Designing a minibinder against a PBSX family phage terminase large subunit

The target, from Gammaproteobacteria, may be one domain of the full protein: YRWIWEGAYLEASEAQIFNGKYEELEFKPNQDFNGPYFGLDFGFAKDPTAVVKCWVFDNNLYIEYEAGKTGLELDHTADFVKERVPDIERHILRADSARPESISYLKRNGIPRIEEVKKWSGSVEDGIEHIKSYRKVYIHPRCKETLREFRLYSYKTDRLTGDVLPTVLDEHNHYIDAIRYALNPLIQSKNAAGIFFS

The starting binder has 84 residues: QSEIEELKREAKELRKQFTKDEFNDVENKFAEWLVKNFYSEGNYDNMSKEQILRLFVEFLKKEIEERKRRRRRRRKRGTGGDDQ

A model of the two together, with the target as the first chain:
Amino acid sequence: YRWIWEGAYLEASEAQIFNGKYEELEFKPNQDFNGPYFGLDFGFAKDPTAVVKCWVFDNNLYIEYEAGKTGLELDHTADFVKERVPDIERHILRADSARPESISYLKRNGIPRIEEVKKWSGSVEDGIEHIKSYRKVYIHPRCKETLREFRLYSYKTDRLTGDVLPTVLDEHNHYIDAIRYALNPLIQSKNAAGIFFS
Amino acid sequence: QSEIEELKREAKELRKQFTKDEFNDVENKFAEWLVKNFYSEGNYDNMSKEQILRLFVEFLKKEIEERKRRRRRRRKRGTGGDDQ
């Protein structure tokens, strides 16, 4: 009986996508940090709109700010994020392309550099692999929802064998998706350079 | 006579000079460099795969030379094993 519990814990740990890849750290960016990078994942009734501000330095990813709210109305979104995420209106904000009218609205209404990110087959997996490619993801203590998502984001497991499957659960991924959008130009640059190394 | 195929072959040979972890770091450095110099001006979307691959090959060559220079400097500072 005890081996079942320990086995389940070990398998759940292995199913955690970012297990061992992140930690909470208070930091301040300096002039050597590459960025900032901003991403937005649009929400709806049950899902938060999620925004992140992050940086890259010495092959580490740094999540400095987050903002998010379930039920955030589009006409309140610009003020909400500008109040909570410093400099977001001054840099490119990368958002999911599923909501092009929302992007167009925000571009005219307070977020002038919002741009859409086009998805491709495997874009979730490519983004996960890119985030894992950093030595560490440092998440500022103020980014509580991002920390929660990094802890909970998981692959599926086979209930009969306990094996970790290559399929990502569609849960706990709003702030992580915002990070993928923020880092999209880096992901795309690597894909263009390295897609032929099988 | 595809230039892309020649560049791919060259990149594969250059990759052999890195461990998996070293190459991962170099890929991230390249991505950062490319975004900093081209993407902020919107030029990245107009670059062909050949142009990006050519830049990557040149970036790999530079990184290999930098690593050789660091090894020579380390050997000079740590030299004297044969000087006893």

The site centers on the target's helical C-terminal stretch, from P185 to F197, with a polar patch around N59, S133 and R135 alongside. Binder helix 2 lies across both, while helices 1 and 3 meet the far end of that stretch. All structures and outcomes here are computed, and none has been checked by experiment. Each candidate is compared with the baseline, the best design so far.

1. Mutating A to V at position 11, R to L at 15 and N to H at 28 is predicted to weaken binding. V11 and L15 still rest on target F197, and H28 keeps the hydrogen bonds to N59, S133 and K190 while adding packing that extends to Y134. Binder N24 loses its packing on S133, but the contacts do not clearly explain the decline.

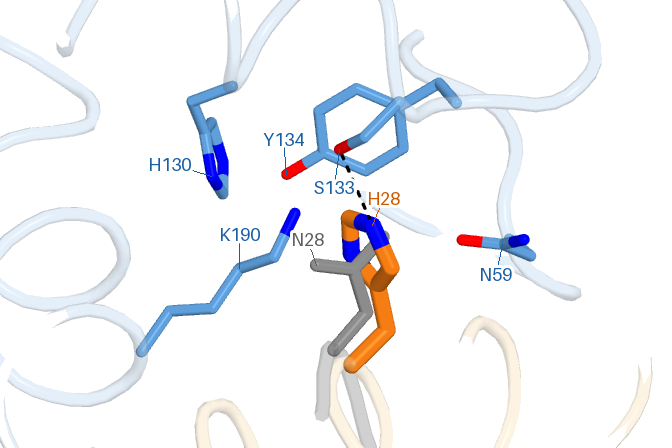
N to H at position 28 near target N59, S133, Y134 and K190, with the old side chain gray, the new one orange and target residues blue. Only one of the repeated predictions is pictured each time, with dashes for its possible hydrogen bonds; some don't hold up in repeat predictions, and the text doesn't count them.

2. The combination of F to R at position 30, A to Y at 31 and E to R at 32 is predicted to be strongly deleterious, leaving no reliable binding mode. In the baseline, F30 covers target A193, A31 tucks against L186 and K190, and E32 meets N34, V56 and L186. Added bulk and positive charge may both suit this largely nonpolar surface poorly.

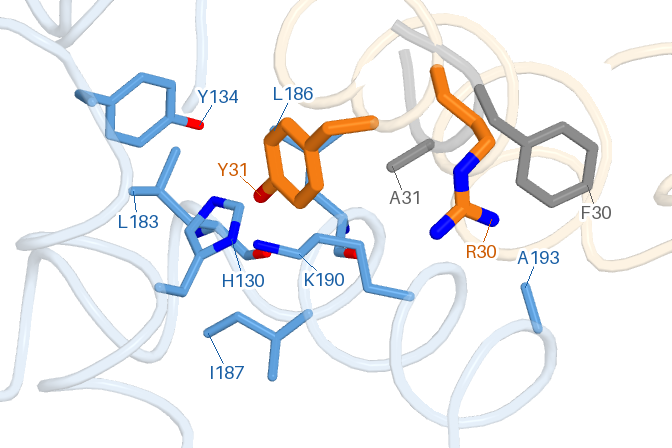
F to R at position 30 and A to Y at 31, overlaid on the baseline pose near target L186, K190 and A193.

3. With A to P at position 11, E to V at 27 and A to N at 31, the candidate is expected to be a much weaker binder and cannot be placed with confidence. Proline could disturb helix 1 where it meets target F197, and asparagine brings a polar group toward L186. Binder E27 only grazes K190 and G194 in the baseline, so has few interactions to lose.

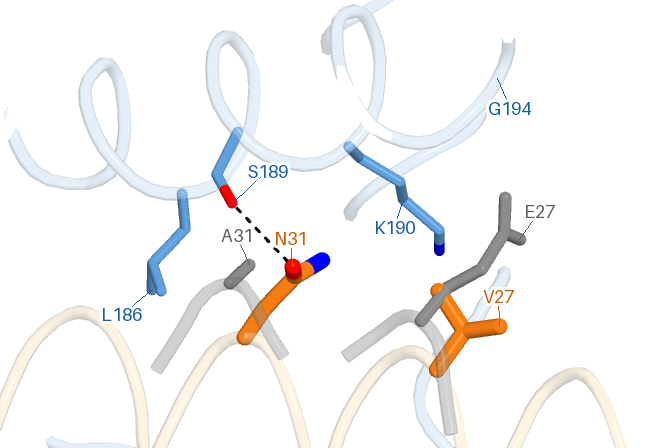
E to V at position 27 and A to N at 31, with target L186, S189, K190 and G194.

4. Changing A to L at position 11, A to Y at 31 and L to Q at 34 is predicted to weaken binding sharply. The docking becomes uncertain. Both alanines, which face target F197 and L186 respectively, grow considerably, and the leucine against S189 turns polar. Crowding is plausible, though no mutation is isolated.

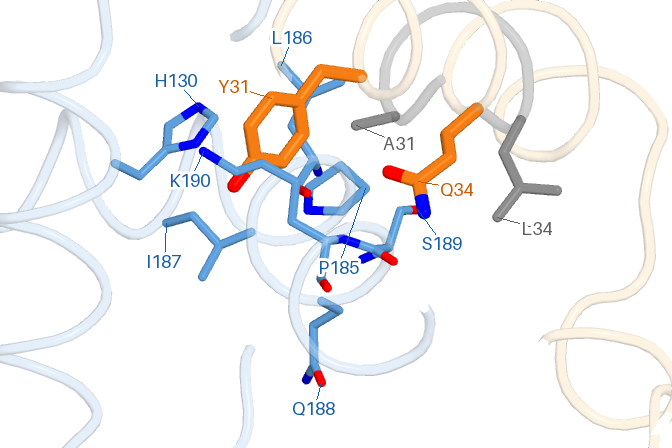
A to Y at position 31 and L to Q at 34, superimposed on the baseline pose near target L186, S189 and K190.

5. K to R at position 29 is predicted to be neutral, and the baseline stays. Neither side chain holds a lasting contact with the target, and the charge is preserved. Binder K8 and F23 slip from target F196 and F197, and D25 loses its hydrogen bond to N59, at no apparent cost.

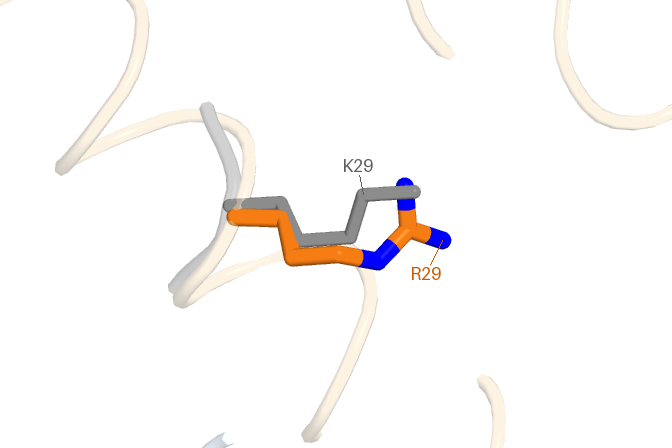
K to R at position 29, with no target residue near enough to draw.

6. Together, K to Q at position 12, F to I at 23 and A to Q at 31 are predicted to be highly deleterious, and no dependable complex emerges. K12 only brushes target F197 in the baseline, whereas F23 lies against it. Every candidate that enlarges binder A31 has lost its placement, suggesting little room beside L186 and K190, although other mutations always accompany the change.

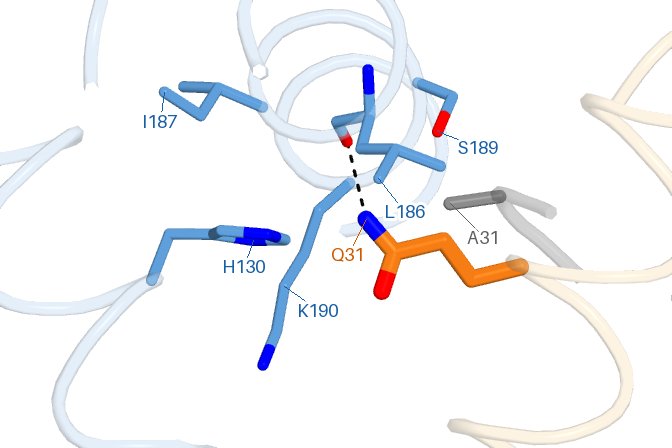
A to Q at position 31 beside target L186, S189 and K190.

7. A candidate carrying K to R at position 8, N to D at 28 and E to K at 32 is expected to be a far weaker binder, with its orientation unresolved. Aspartate cannot donate hydrogen bonds as N28 can in the network with target N59, S133 and K190. Position 32 also reverses charge beside V56 and L186, while the change facing F196 is conservative.

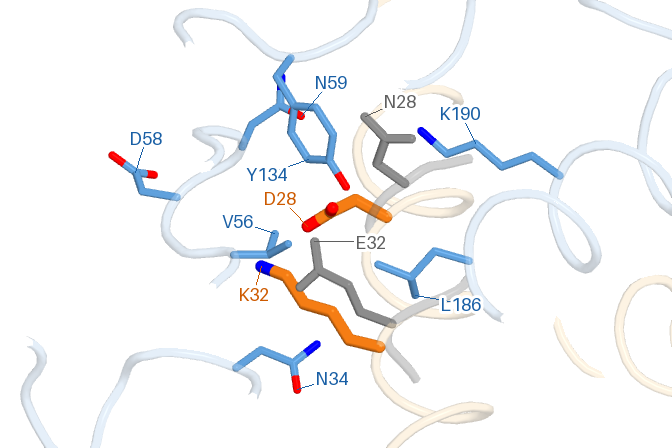
N to D at position 28 and E to K at 32, with target N34, V56, N59, L186 and K190.

8. Substituting A to V at position 11, N to R at 28 and V to A at 35 is predicted to weaken binding greatly, giving no trustworthy arrangement. V11 is compatible with docking in candidate 1, so suspicion falls on the others. Arginine puts a long cation near target K190, and alanine offers less cover for P185 and L186.

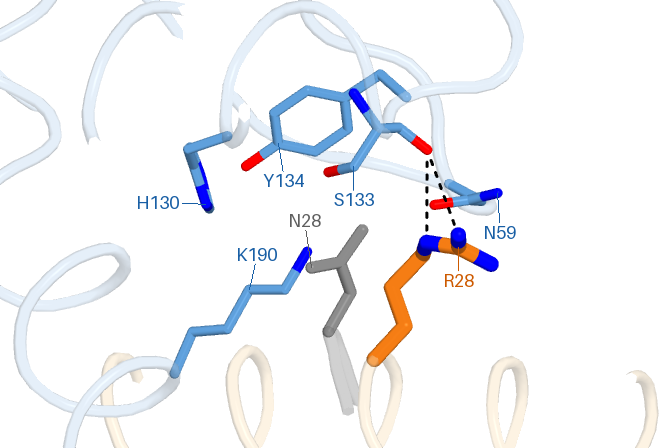
N to R at position 28 among target N59, S133, Y134 and K190.

9. I to Y at position 52 is predicted to be deleterious. The tyrosine, on helix 3, keeps the contact with target A192, reaches A193 and hydrogen bonds to the backbone of S189 and A193. However, binder F30 comes off A193 and A31 off K190, so the ring may win its contacts by displacing helix 2.

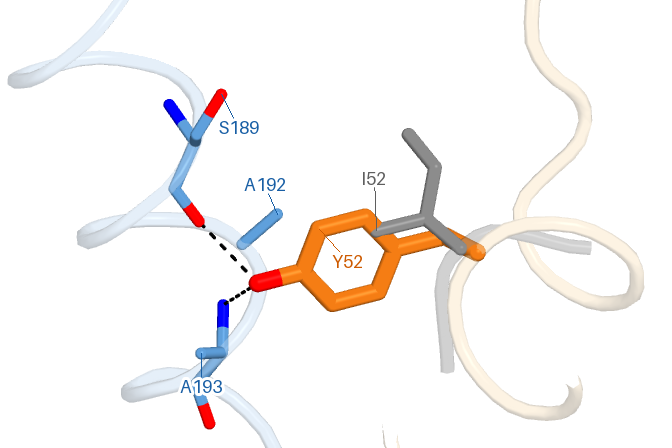
I to Y at position 52 facing target S189, A192 and A193.

10. F to L at position 56 is predicted to be neutral and is not adopted. Leucine keeps target F197 but gives up A193, and binder N24 loses its packing on S133. An aromatic ring seems dispensable at this helix 3 position.

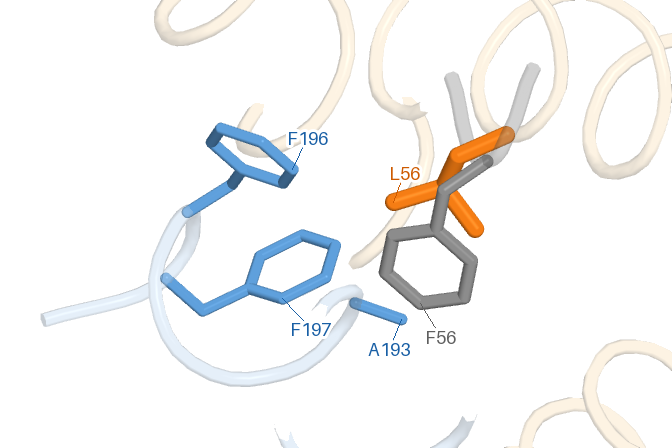
F to L at position 56 near target A193, F196 and F197.

11. Combining D to E at position 25, K to R at 29 and F to L at 56 is predicted to strengthen binding, and becomes the baseline. L56 now touches both target A193 and F197, R29 still has no stable partner, and binder N24 gains a hydrogen bond to K190. E25 trades the aspartate's hydrogen bond to N59 and salt bridge with R135 for packing on N59, close to the like-charged D58. The other mutations are neutral individually, which points to E25 or the combination, but its contacts offer no obvious reason.

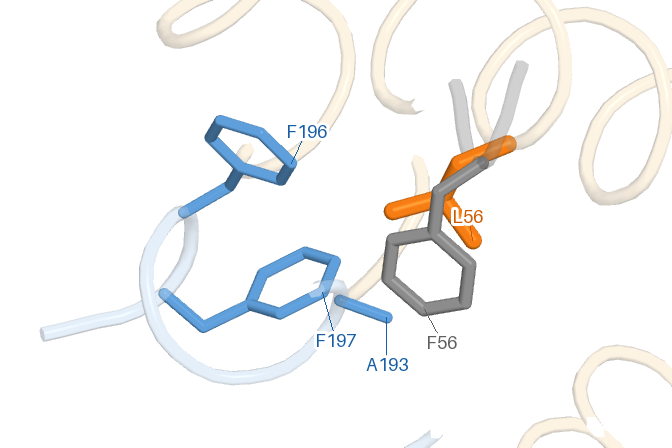
F to L at position 56 in this candidate, with target A193, F196 and F197.

12. R to Y at position 15 is expected to give a weaker binder. Arginine lies against target F197, whereas tyrosine meets I195 instead. Binder K8 and A11 lose F196 and F197, and N24 loses its hydrogen bond to the S133 backbone, suggesting that the ring unsettles helix 1's fit against the target's phenylalanines.

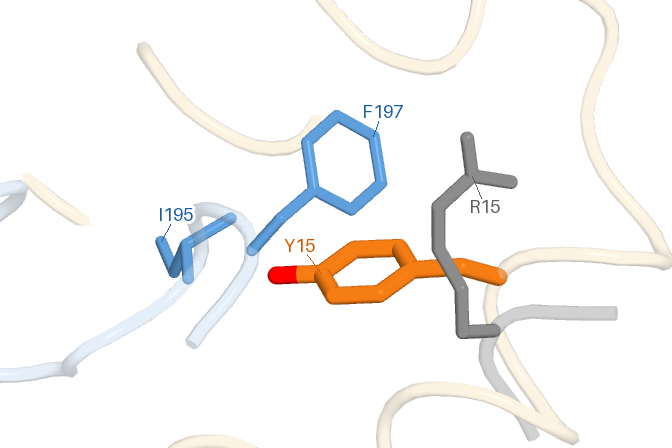
R to Y at position 15 beside target I195 and F197.

13. Mutating N to E at position 24 is predicted to be neutral, leaving the baseline unchanged. Glutamate still touches target S133 but forfeits the hydrogen bonds to its backbone and to K190, while binder L56 loses A193. Those bonds appear not to be essential.

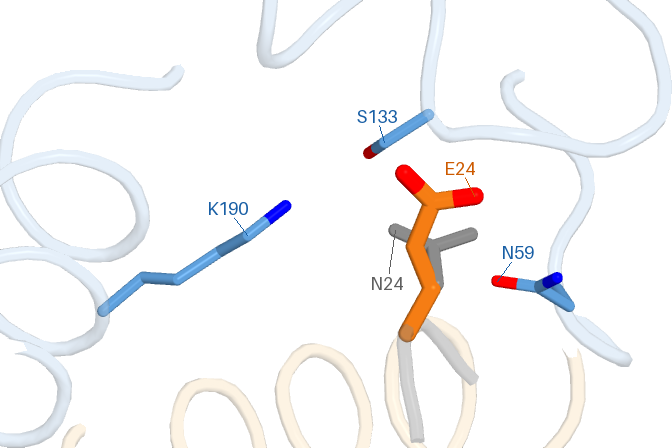
N to E at position 24 near target N59, S133 and K190.

14. The set of A to P at position 11, F to W at 23 and E to M at 25 is predicted to weaken binding. P11 and W23 both leave target F197 for I195, with W23 also reaching F196, which binder K8 and L53 lose. N24 no longer bonds to K190. M25 keeps N59 and removes the like charge near D58, but any benefit is seemingly outweighed by the rearranged hydrophobic packing.

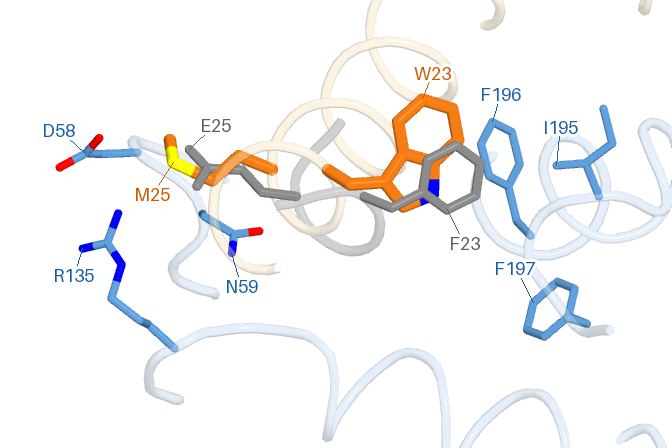
F to W at position 23 and E to M at 25, with target D58, N59, I195, F196 and F197.

15. E to M at position 27 is predicted to be beneficial and is carried forward. Glutamate rests on target K190 alone, while methionine spans K190, A193 and F197. Binder N28 also gains packing on K190, and I52 on A193. A flexible nonpolar chain probably fills this hydrophobic edge better than a carboxylate, even next to a lysine.

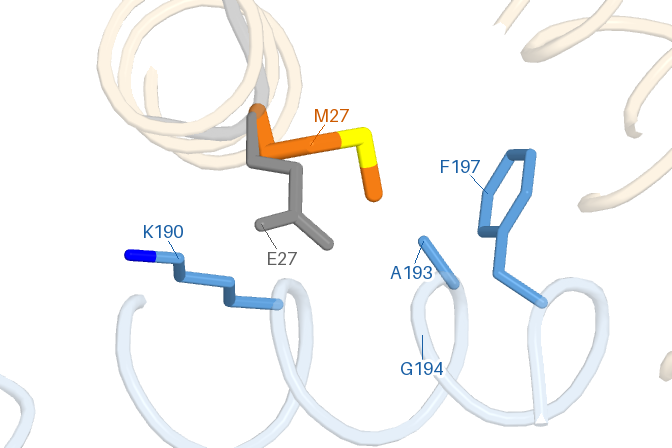
E to M at position 27 against target K190, A193, G194 and F197.

16. L to I at position 53 is predicted to be neutral and is not kept. Either isomer sits against target F196, and new contacts from binder K12 to F197 and I52 to F196 bring no clear advantage.

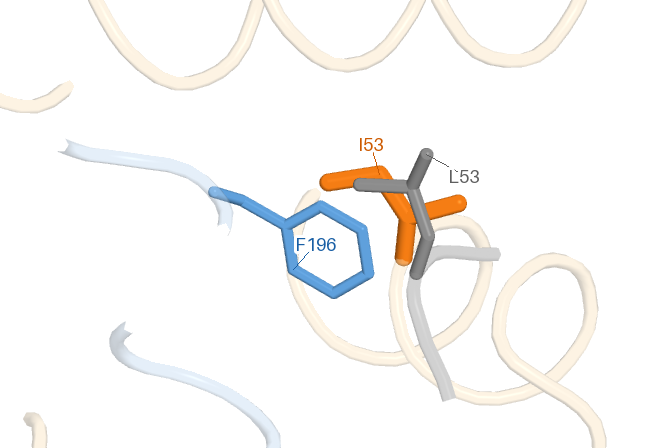
L to I at position 53 beside target F196.

Candidate 15 is the best overall, carrying E25, M27, R29 and L56. It has a confidently modelled interface and is expected to be a much stronger binder than the starting design: QSEIEELKREAKELRKQFTKDEFNEVMNRFAEWLVKNFYSEGNYDNMSKEQILRLLVEFLKKEIEERKRRRRRRRKRGTGGDDQ

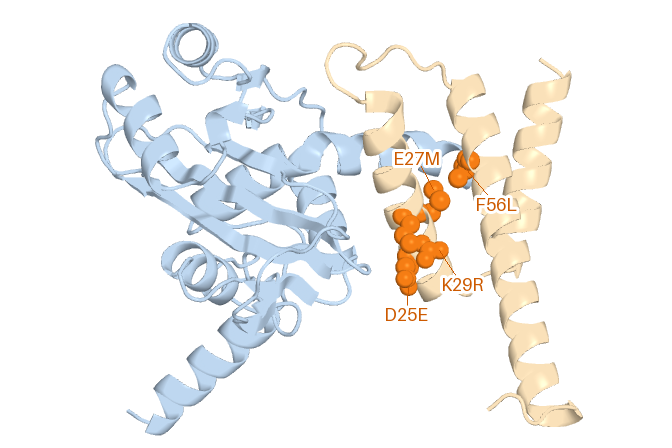
The final complex, with the target pale blue, the binder pale orange and the mutated side chains as orange spheres.

The predictions favor close nonpolar packing along the target's C-terminal stretch. Binder A11, R15, F23, M27 and L56 surround F197, K8 and L53 meet F196, M27, F30 and I52 cover A193, and A31 and V35 lie against L186. Methionine at 27 is the clearest individual gain, position 56 accepts leucine or phenylalanine, and position 53 takes leucine or isoleucine.

On the polar side, they favor keeping N28 to hydrogen bond with target N59, S133 and K190, and an acidic residue at 25, where the final model shows glutamate paired with R135. Binder loop residues E41 and D45 add salt bridges to R113 and K118, though neither position is tested. Tyrosine at 15 or 52 is disfavored. On the weaker evidence of combined mutations, so are larger residues at 31, charged residues at 28 and positive charge at 32.